Researcher: The target is a fibronectin type-III domain-containing protein, possibly just one domain of it, and the binder is a nanobody.

Target: MPAPDLEIVAGTTFGFEVTWEDGSGTQTPIDISGCAVRFQVRTGTDKLLVDCSTENGCIEVTDPATGIIAVQVKPEQTRGHYPSQWEGADYELRVYFPSGDVYSILRGRAKLLRGAIHD

Starting nanobody: QVQLVESGGGLVQPGGSLRLSCAASGFISGLDSMGWYRQAPGKQRELVARFDFDGGTYYADSVKGRFTISGDNAKNTVYLQMNSLKPEDTAVYYCNATILLRGSTNIHIIYWGQGTQVTVSS

Here is the predicted structure of the unmutated complex.
């Protein structure tokens, strides 16, 4: 199932939350205690445009047992960018377990929009 | 870009009524659900009512029989009709919208509105 496209206005705060559940009939939240989380946007030529992680403060896991992942792309990560730099850009959200397991839980296209205010 | 716009909050006397609206824009695929939550000063945010576009409705016990949630799927909009309002209903009311991605695991993507104040007092 494809995830929605993300549209980010250059130089602005952009955020969303994600929860992750077992697909069984009980819909049990997946325990992400001790996990690191990473959200990146890259072009088709593998140029890094946005790098958010639990390590750099752009991602917060607020209740690990219930798996709420808050992603906030900060203005400085997109400030000065132009839409043409984002041609063919994709985003990905990954969860890294202490065991060494790594899961890609969200992937989609990313677009940059440019507002009238240039900072 | 997904945006949630709440409206309809305000000041009302006990026993009065208000109707809240929340419109979601920028969604290409259909939403799974929308809901209303509230947060009073010093309290945790709590679910008030939830509207599943493919299913039914859910209400917190404290509002059953007084509040009615309804939805307009064509407009990605939900409404909360609040009747017989009490001072205890005073809070900031938040709308959210959820997209569910089903697979071997399920992923919920959640967007929140900025909130609208409801105050019930004389």
């Amino acid at each position: 199932m494809p995830a929605p496209d993300l549209e980010i206005v250059a130089g602005t705060t952009f955020g969303f939350e994600v929860t992750w559940e077992d697909g069984s009939g009980t819909q049990t939240p997946i325990d992400i205690s001790g996990c690191a989380v990473r959200f990146q946007v890259r072009t088709g030529t593998d140029k890094l445009l946005v790098d958010c992680s639990t390590e750099n403060g752009c991602i917060e896991v607020t209740d690990p047992a219930t798996g709420i992942i808050a992603v906030q792309v900060k203005p400085e990560q997109t400030r000065g960018h132009y839409p043409s730099q984002w041609e063919g850009a994709d985003y990905e959200l990954r969860v890294y377990f202490p065991s060494g397991d790594v899961y890609s839980i969200l992937r989609g296209r990313a677009k940059l929009l440019r507002g009238a205010i240039h900072d | 870009q997904v945006q949630l716009v709440e409206s309809g909050g305000g000041l009302v006397q006990p026993g009065g009524s208000l109707r809240l609206s929340c419109a979601a824009s920028g969604f290409i695929s259909g939403l799974d659900s929308m809901g209303w939550y509230r947060q009073a000063p010093g309290k945790q945010r709590e679910l008030v009512a939830r509207f599943d576009f493919d299913g039914g409705t859910y209400y917190a016990d404290s509002v059953k029989g007084r509040f009615t949630i309804s939805g307009d799927n064509a407009k990605n909009t939900v409404y909360l009709q609040m009747n017989s309002l009490k001072p205890e209903d005073t809070a900031v009311y938040y709308c959210n919208a959820t997209i569910l991605l089903r697979g071997s695991t399920n992923i919920h993507i959640i967007y929140w509105g900025q909130g609208t104040q409801v105050t019930v007092s004389s």

Where does it sit?

Modeller: Along the target's N-terminal strands and loops. Numbering is sequential along each chain, not by an antibody scheme. Binder CDR3 pairs its backbone with target Glu17, Thr19, Glu21 and Gly23, while its side chains reach Pro4, Phe16 and Trp20. All structures and outcomes here are computed, with no measured affinities behind them.

Researcher: With the starting design as the reference, is G103N plus I110Y an improvement or a regression?

Modeller: A predicted regression. Position 103 loses its faint touch on target Gly23. Tyr110 keeps the backbone bond to target Glu17 and adds packing there and on Thr19, but binder Thr105 loses target Ile30.

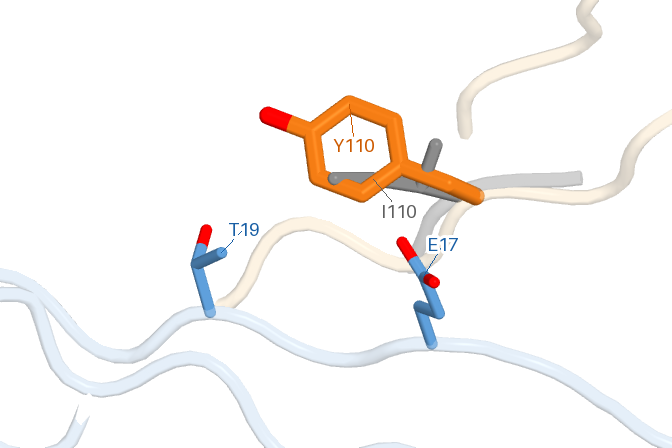
I110Y beside target Glu17 and Thr19, with the old side chain gray, the new orange and target residues blue. Dashes in these pictures mark polar contacts in a single prediction; some don't hold up in repeat predictions, and the text doesn't count them.

Researcher: True or false: T105W with Y111A weakens binding.

Modeller: False; predicted binding barely shifts. Trp105 trades a hydrogen bond to target Trp20 and contact with Ile30 for packing on target Tyr103 and Ile105, still touching Trp20. Ala111 loses target Phe16. Gains and losses may cancel, and the reference stays.

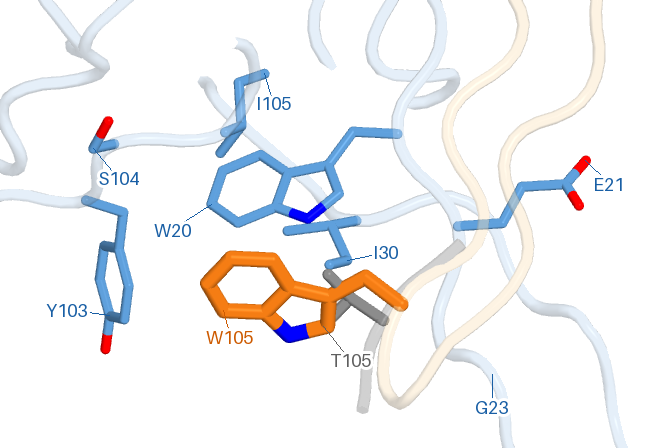
T105W among target Trp20, Ile30, Tyr103 and Ile105.

Researcher: Do I99G, L101I and N106V make a better or worse binder?

Modeller: Far worse in the prediction, with no reliable placement. In the reference, Ile99 and Leu101 cover target Met1, Ala3 and Pro4, and Asn106 pairs with the Glu21 backbone. Glycine removes a hydrophobic side chain, a plausible contributor.

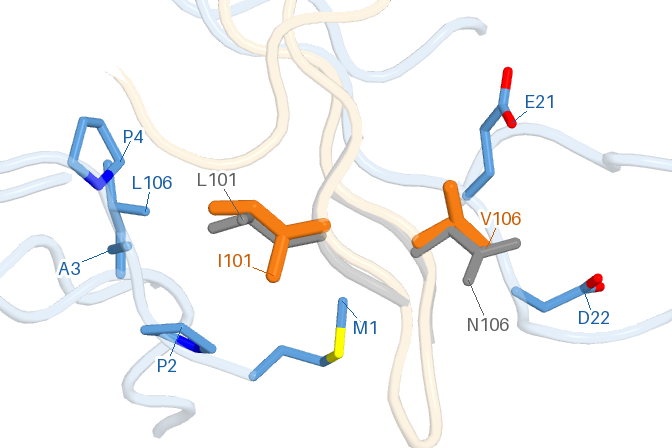
N106V and L101I near target Met1, Ala3 and Glu21.

Researcher: Is S104D, T105D and I110T a step forward or back?

Modeller: Forward, as modelled, and it becomes the reference. All three positions keep their hydrogen bonds, to target Gly23, Trp20 and Glu17 respectively. Asp105 loses target Ile30 and sits near the like-charged Asp22, so the contacts don't explain the gain.

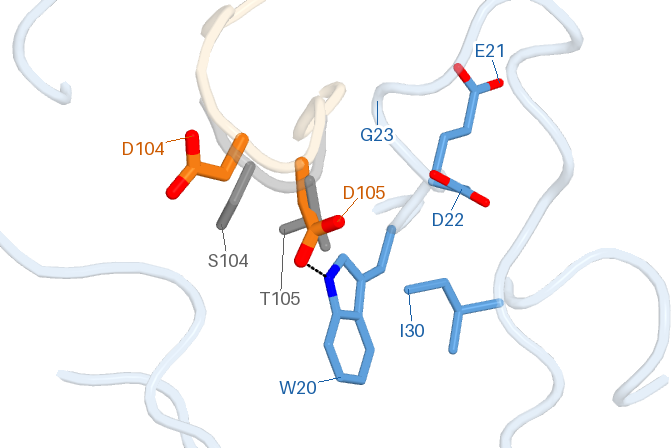
T105D and S104D by target Trp20, Asp22 and Gly23.

Researcher: True or false: I107F with Y111I weakens binding.

Modeller: True, greatly: the prediction finds no dependable pose. Ile107 normally rests on target Trp20 and Ile105, and Tyr111 on Phe16. Phenylalanine may be too bulky at 107, though either substitution could be responsible.

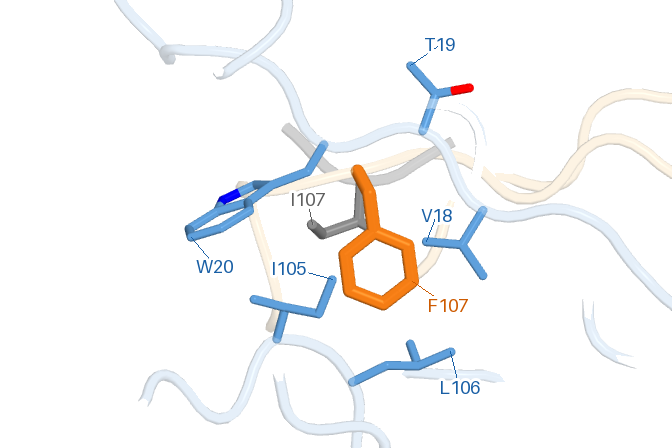
I107F, overlaid on the reference pose, near target Trp20 and Ile105.

Researcher: Better or worse with L101F and N106Y?

Modeller: Predicted to be worse. Phe101 exchanges target Pro4 for Leu106, and Tyr106 adds packing on target Gly23 and Gln27. Binder Asp104 loses its backbone bond to Gly23, which Asp105 now contacts, suggesting that the rings shift the loop.

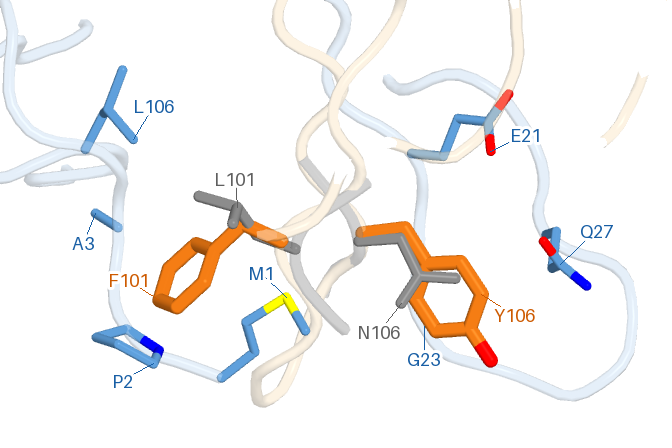
L101F and N106Y near target Met1, Ala3, Gly23 and Gln27.

Researcher: Are G30F, L100K and L101R an improvement or a regression?

Modeller: A large predicted regression, with the pose unresolved. Gly30 and Leu100 only graze target Met1 in the reference, but Leu101 covers Met1, Ala3 and Pro4. That nonpolar patch probably suits arginine poorly.

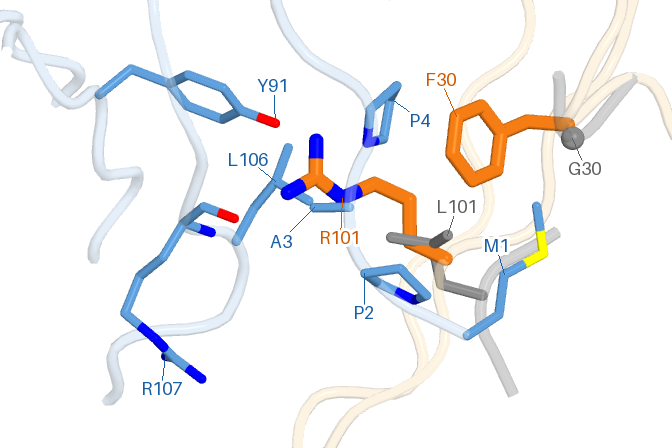
L101R and G30F, overlaid on the reference pose, near target Met1, Ala3 and Pro4.

Researcher: True or false: I109M with Y111L weakens binding.

Modeller: True, by a wide predicted margin. Met109 keeps target Pro4, Phe16 and Leu106 and adds Leu6, but Leu111 hardly reaches Phe16, and binder His108 stops packing on target Thr19. The flexible methionine may fit less snugly despite its reach.

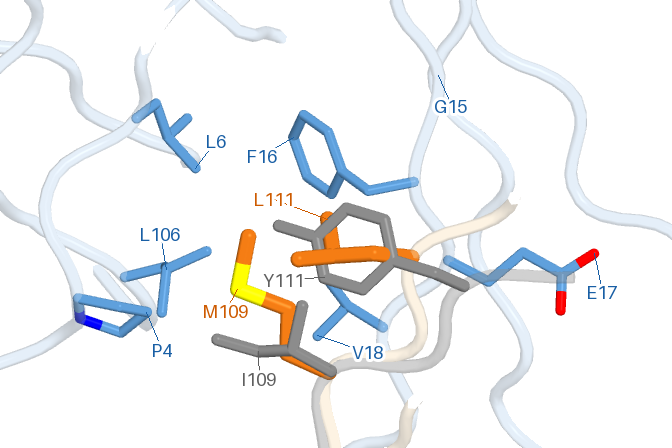
I109M and Y111L around target Pro4, Leu6, Phe16 and Leu106.

Researcher: Do L100F, D105E and N106G give a better or worse binder?

Modeller: A far worse one, computationally, though contacts hardly change. Phe100 still grazes target Met1, Glu105 holds Trp20 while escaping Asp22, and Gly106 pairs with Glu21. Glycine might loosen the strand, but the contacts offer no explanation.

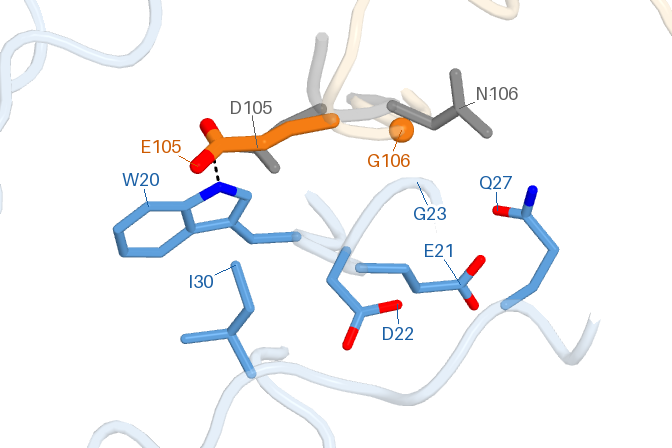
D105E and N106G beside target Trp20, Glu21 and Asp22.

Researcher: Is I28K with S29D a gain or a loss?

Modeller: A predicted gain, and the new reference. Neither CDR1 position had a steady contact. Now Lys28 forms a salt bridge with target Glu7, despite target Lys111 nearby, and Asp29 brushes Met1. The charge pair is the likelier cause, though it isn't isolated.

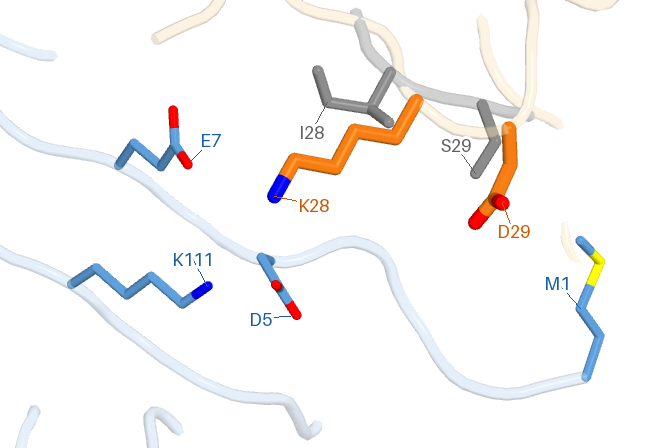
I28K and S29D near target Met1, Glu7 and Lys111.

Researcher: True or false: I107A with Y111K weakens binding.

Modeller: True; the prediction is much poorer and gives no trustworthy pose. Alanine probably leaves a gap against target Trp20 and Ile105, while lysine puts a charge where tyrosine met target Phe16.

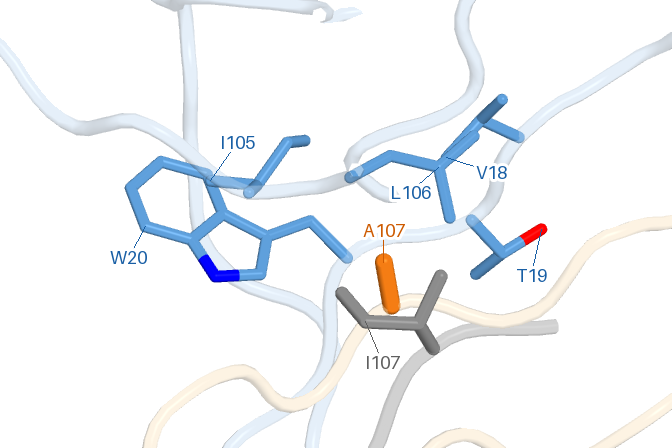
I107A near target Trp20 and Ile105.

Researcher: Better or worse with I107V and T110L?

Modeller: Far worse, as modelled. Val107, one carbon shorter, keeps target Ile105 but loses Trp20. Leu110 adds packing on target Glu17, Val18 and Thr19, while binder His108 loses its packing on Thr19 and Gln1 its backbone bond to target Glu7. Position 107 appears sensitive to size.

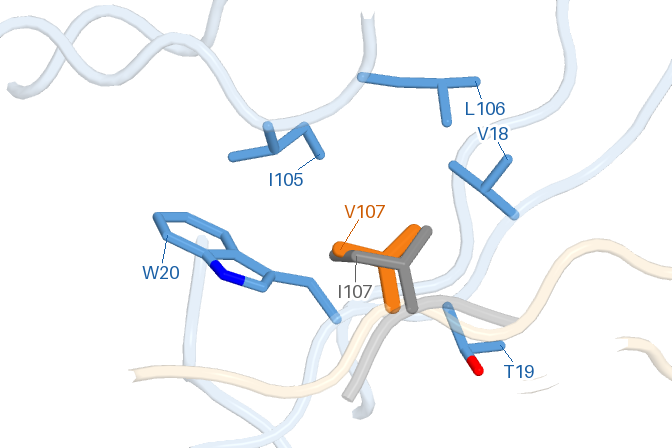
I107V near target Val18, Trp20 and Ile105.

Researcher: Is K28L with D105T an improvement or a regression?

Modeller: A predicted regression. Thr105 regains target Ile30 and avoids the repulsion from Asp22, but Leu28 makes no steady contact, and binder Gln1 and Phe27 rearrange against the target. This fits a useful role for the lost Glu7 salt bridge, though Asp105 may matter too.

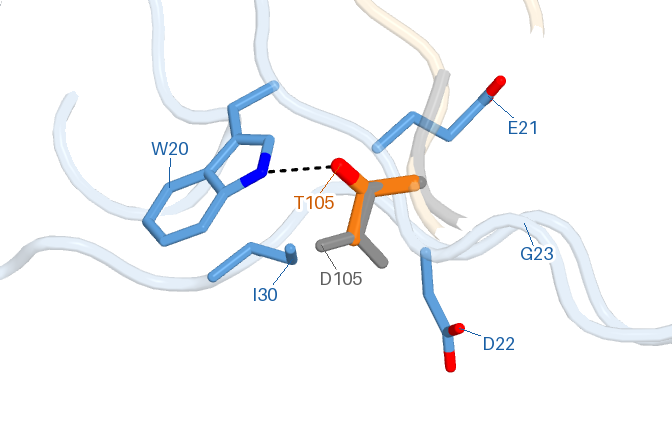
D105T by target Trp20, Asp22 and Ile30.

Researcher: True or false: D29F, T110I and Y111G weaken binding.

Modeller: True, and the predicted drop is large. Phe29 gains target Pro4 and Ile110 keeps its backbone bond, but Gly111 loses target Phe16. Binder Trp112 also stops packing on target Glu17, so this end of the strand may be loosening.

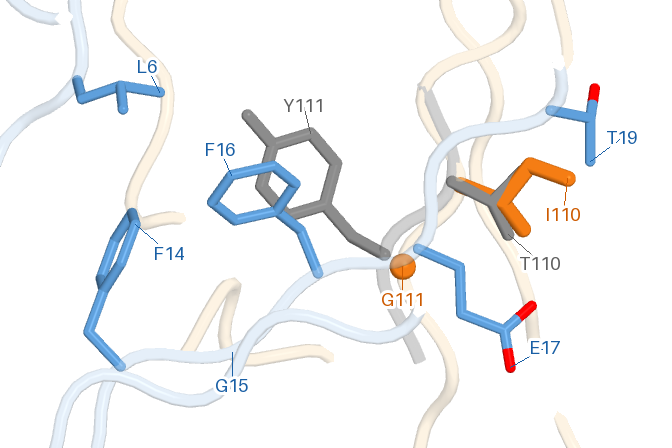
T110I and Y111G near target Phe16, Glu17 and Thr19.

Researcher: Do L101W, D104L and Y111R make it better or worse?

Modeller: Much worse, by prediction. Trp101 bonds to the target Met1 backbone but leaves Pro4, and Leu104 loses the backbone bond to Gly23. Arg111 keeps target Phe16 and adds Phe14 and Gly15, which apparently doesn't compensate.

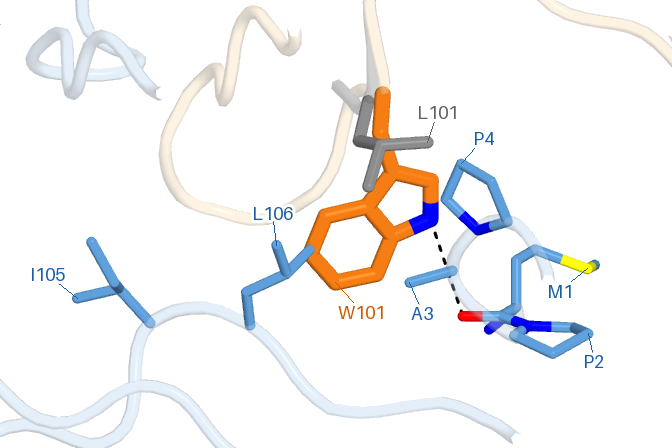
L101W near target Met1, Ala3 and Pro4.

Researcher: Is G30D with T98V a step forward or back?

Modeller: Forward in the prediction, so it becomes the reference. Neither position had a steady contact; Asp30 now only skims target Met1, and Val98 still has none. Binder Asp29 settles onto target Pro4, so the benefit may come indirectly, through loop shape.

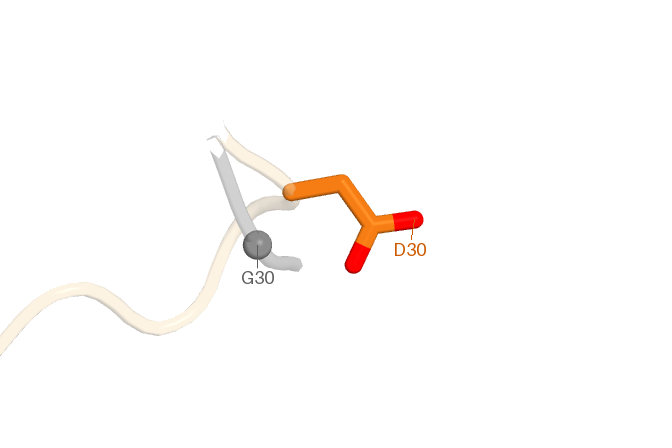
G30D, with no target residue close enough to be drawn.

Researcher: True or false: N106T with Y111K weakens binding.

Modeller: True, sharply so in the prediction, which cannot place the binder with confidence. Asn106 pairs with target Glu21 through its backbone, which threonine could also do. Lysine opposite target Phe16 is a suspect, but isn't tested alone.

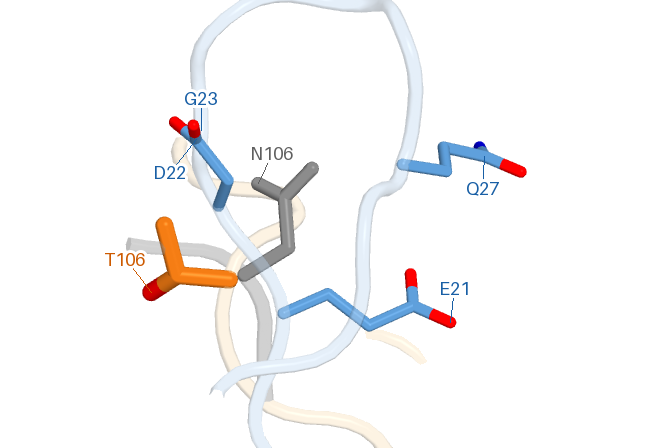
N106T near target Glu21, Gly23 and Gln27.

Researcher: Which design is best overall?

Modeller: The one carrying I28K, S29D, G30D, T98V, S104D, T105D and I110T. It is predicted to bind far better than the start, with a confidently modelled interface.

Final design: QVQLVESGGGLVQPGGSLRLSCAASGFKDDLDSMGWYRQAPGKQRELVARFDFDGGTYYADSVKGRFTISGDNAKNTVYLQMNSLKPEDTAVYYCNAVILLRGDDNIHITYWGQGTQVTVSS

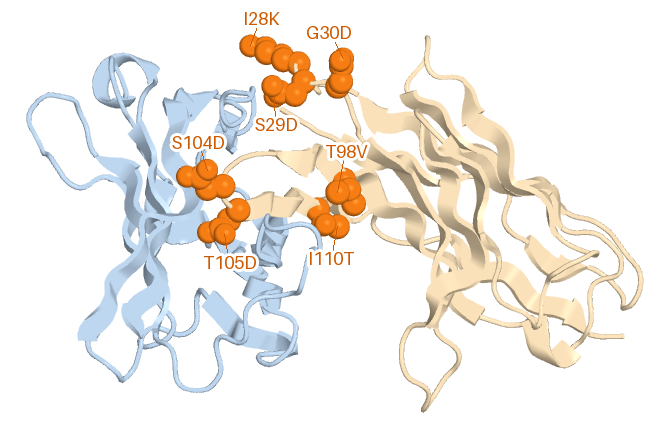
The final complex, target pale blue and binder pale orange, with side chains that differ from the start as orange spheres.

Researcher: What does this target want from a binder?

Modeller: The predictions favor a CDR3 strand whose positions 104, 106, 108 and 110 pair with the target backbone, supported by closely fitting aliphatic side chains. Ile99 and Leu101 cover the target's N-terminal patch, Ile107 meets Trp20 and Ile105, and Ile109 meets Pro4, Phe16 and Leu106. Binder Tyr111 against target Phe16 is the safest choice, although alanine is tolerated alongside T105W.

Around that core, they favor polar residues: Lys28 facing target Glu7, aspartates at binder 29, 30, 104 and 105, and Thr110, with Val98 apparently acting indirectly if at all. They disfavor variants that resize 107, replace Asn106, or put bulk or charge at 101, and extra packing from 110 brings no evident benefit. Every variant combines substitutions, so these individual preferences remain inferences.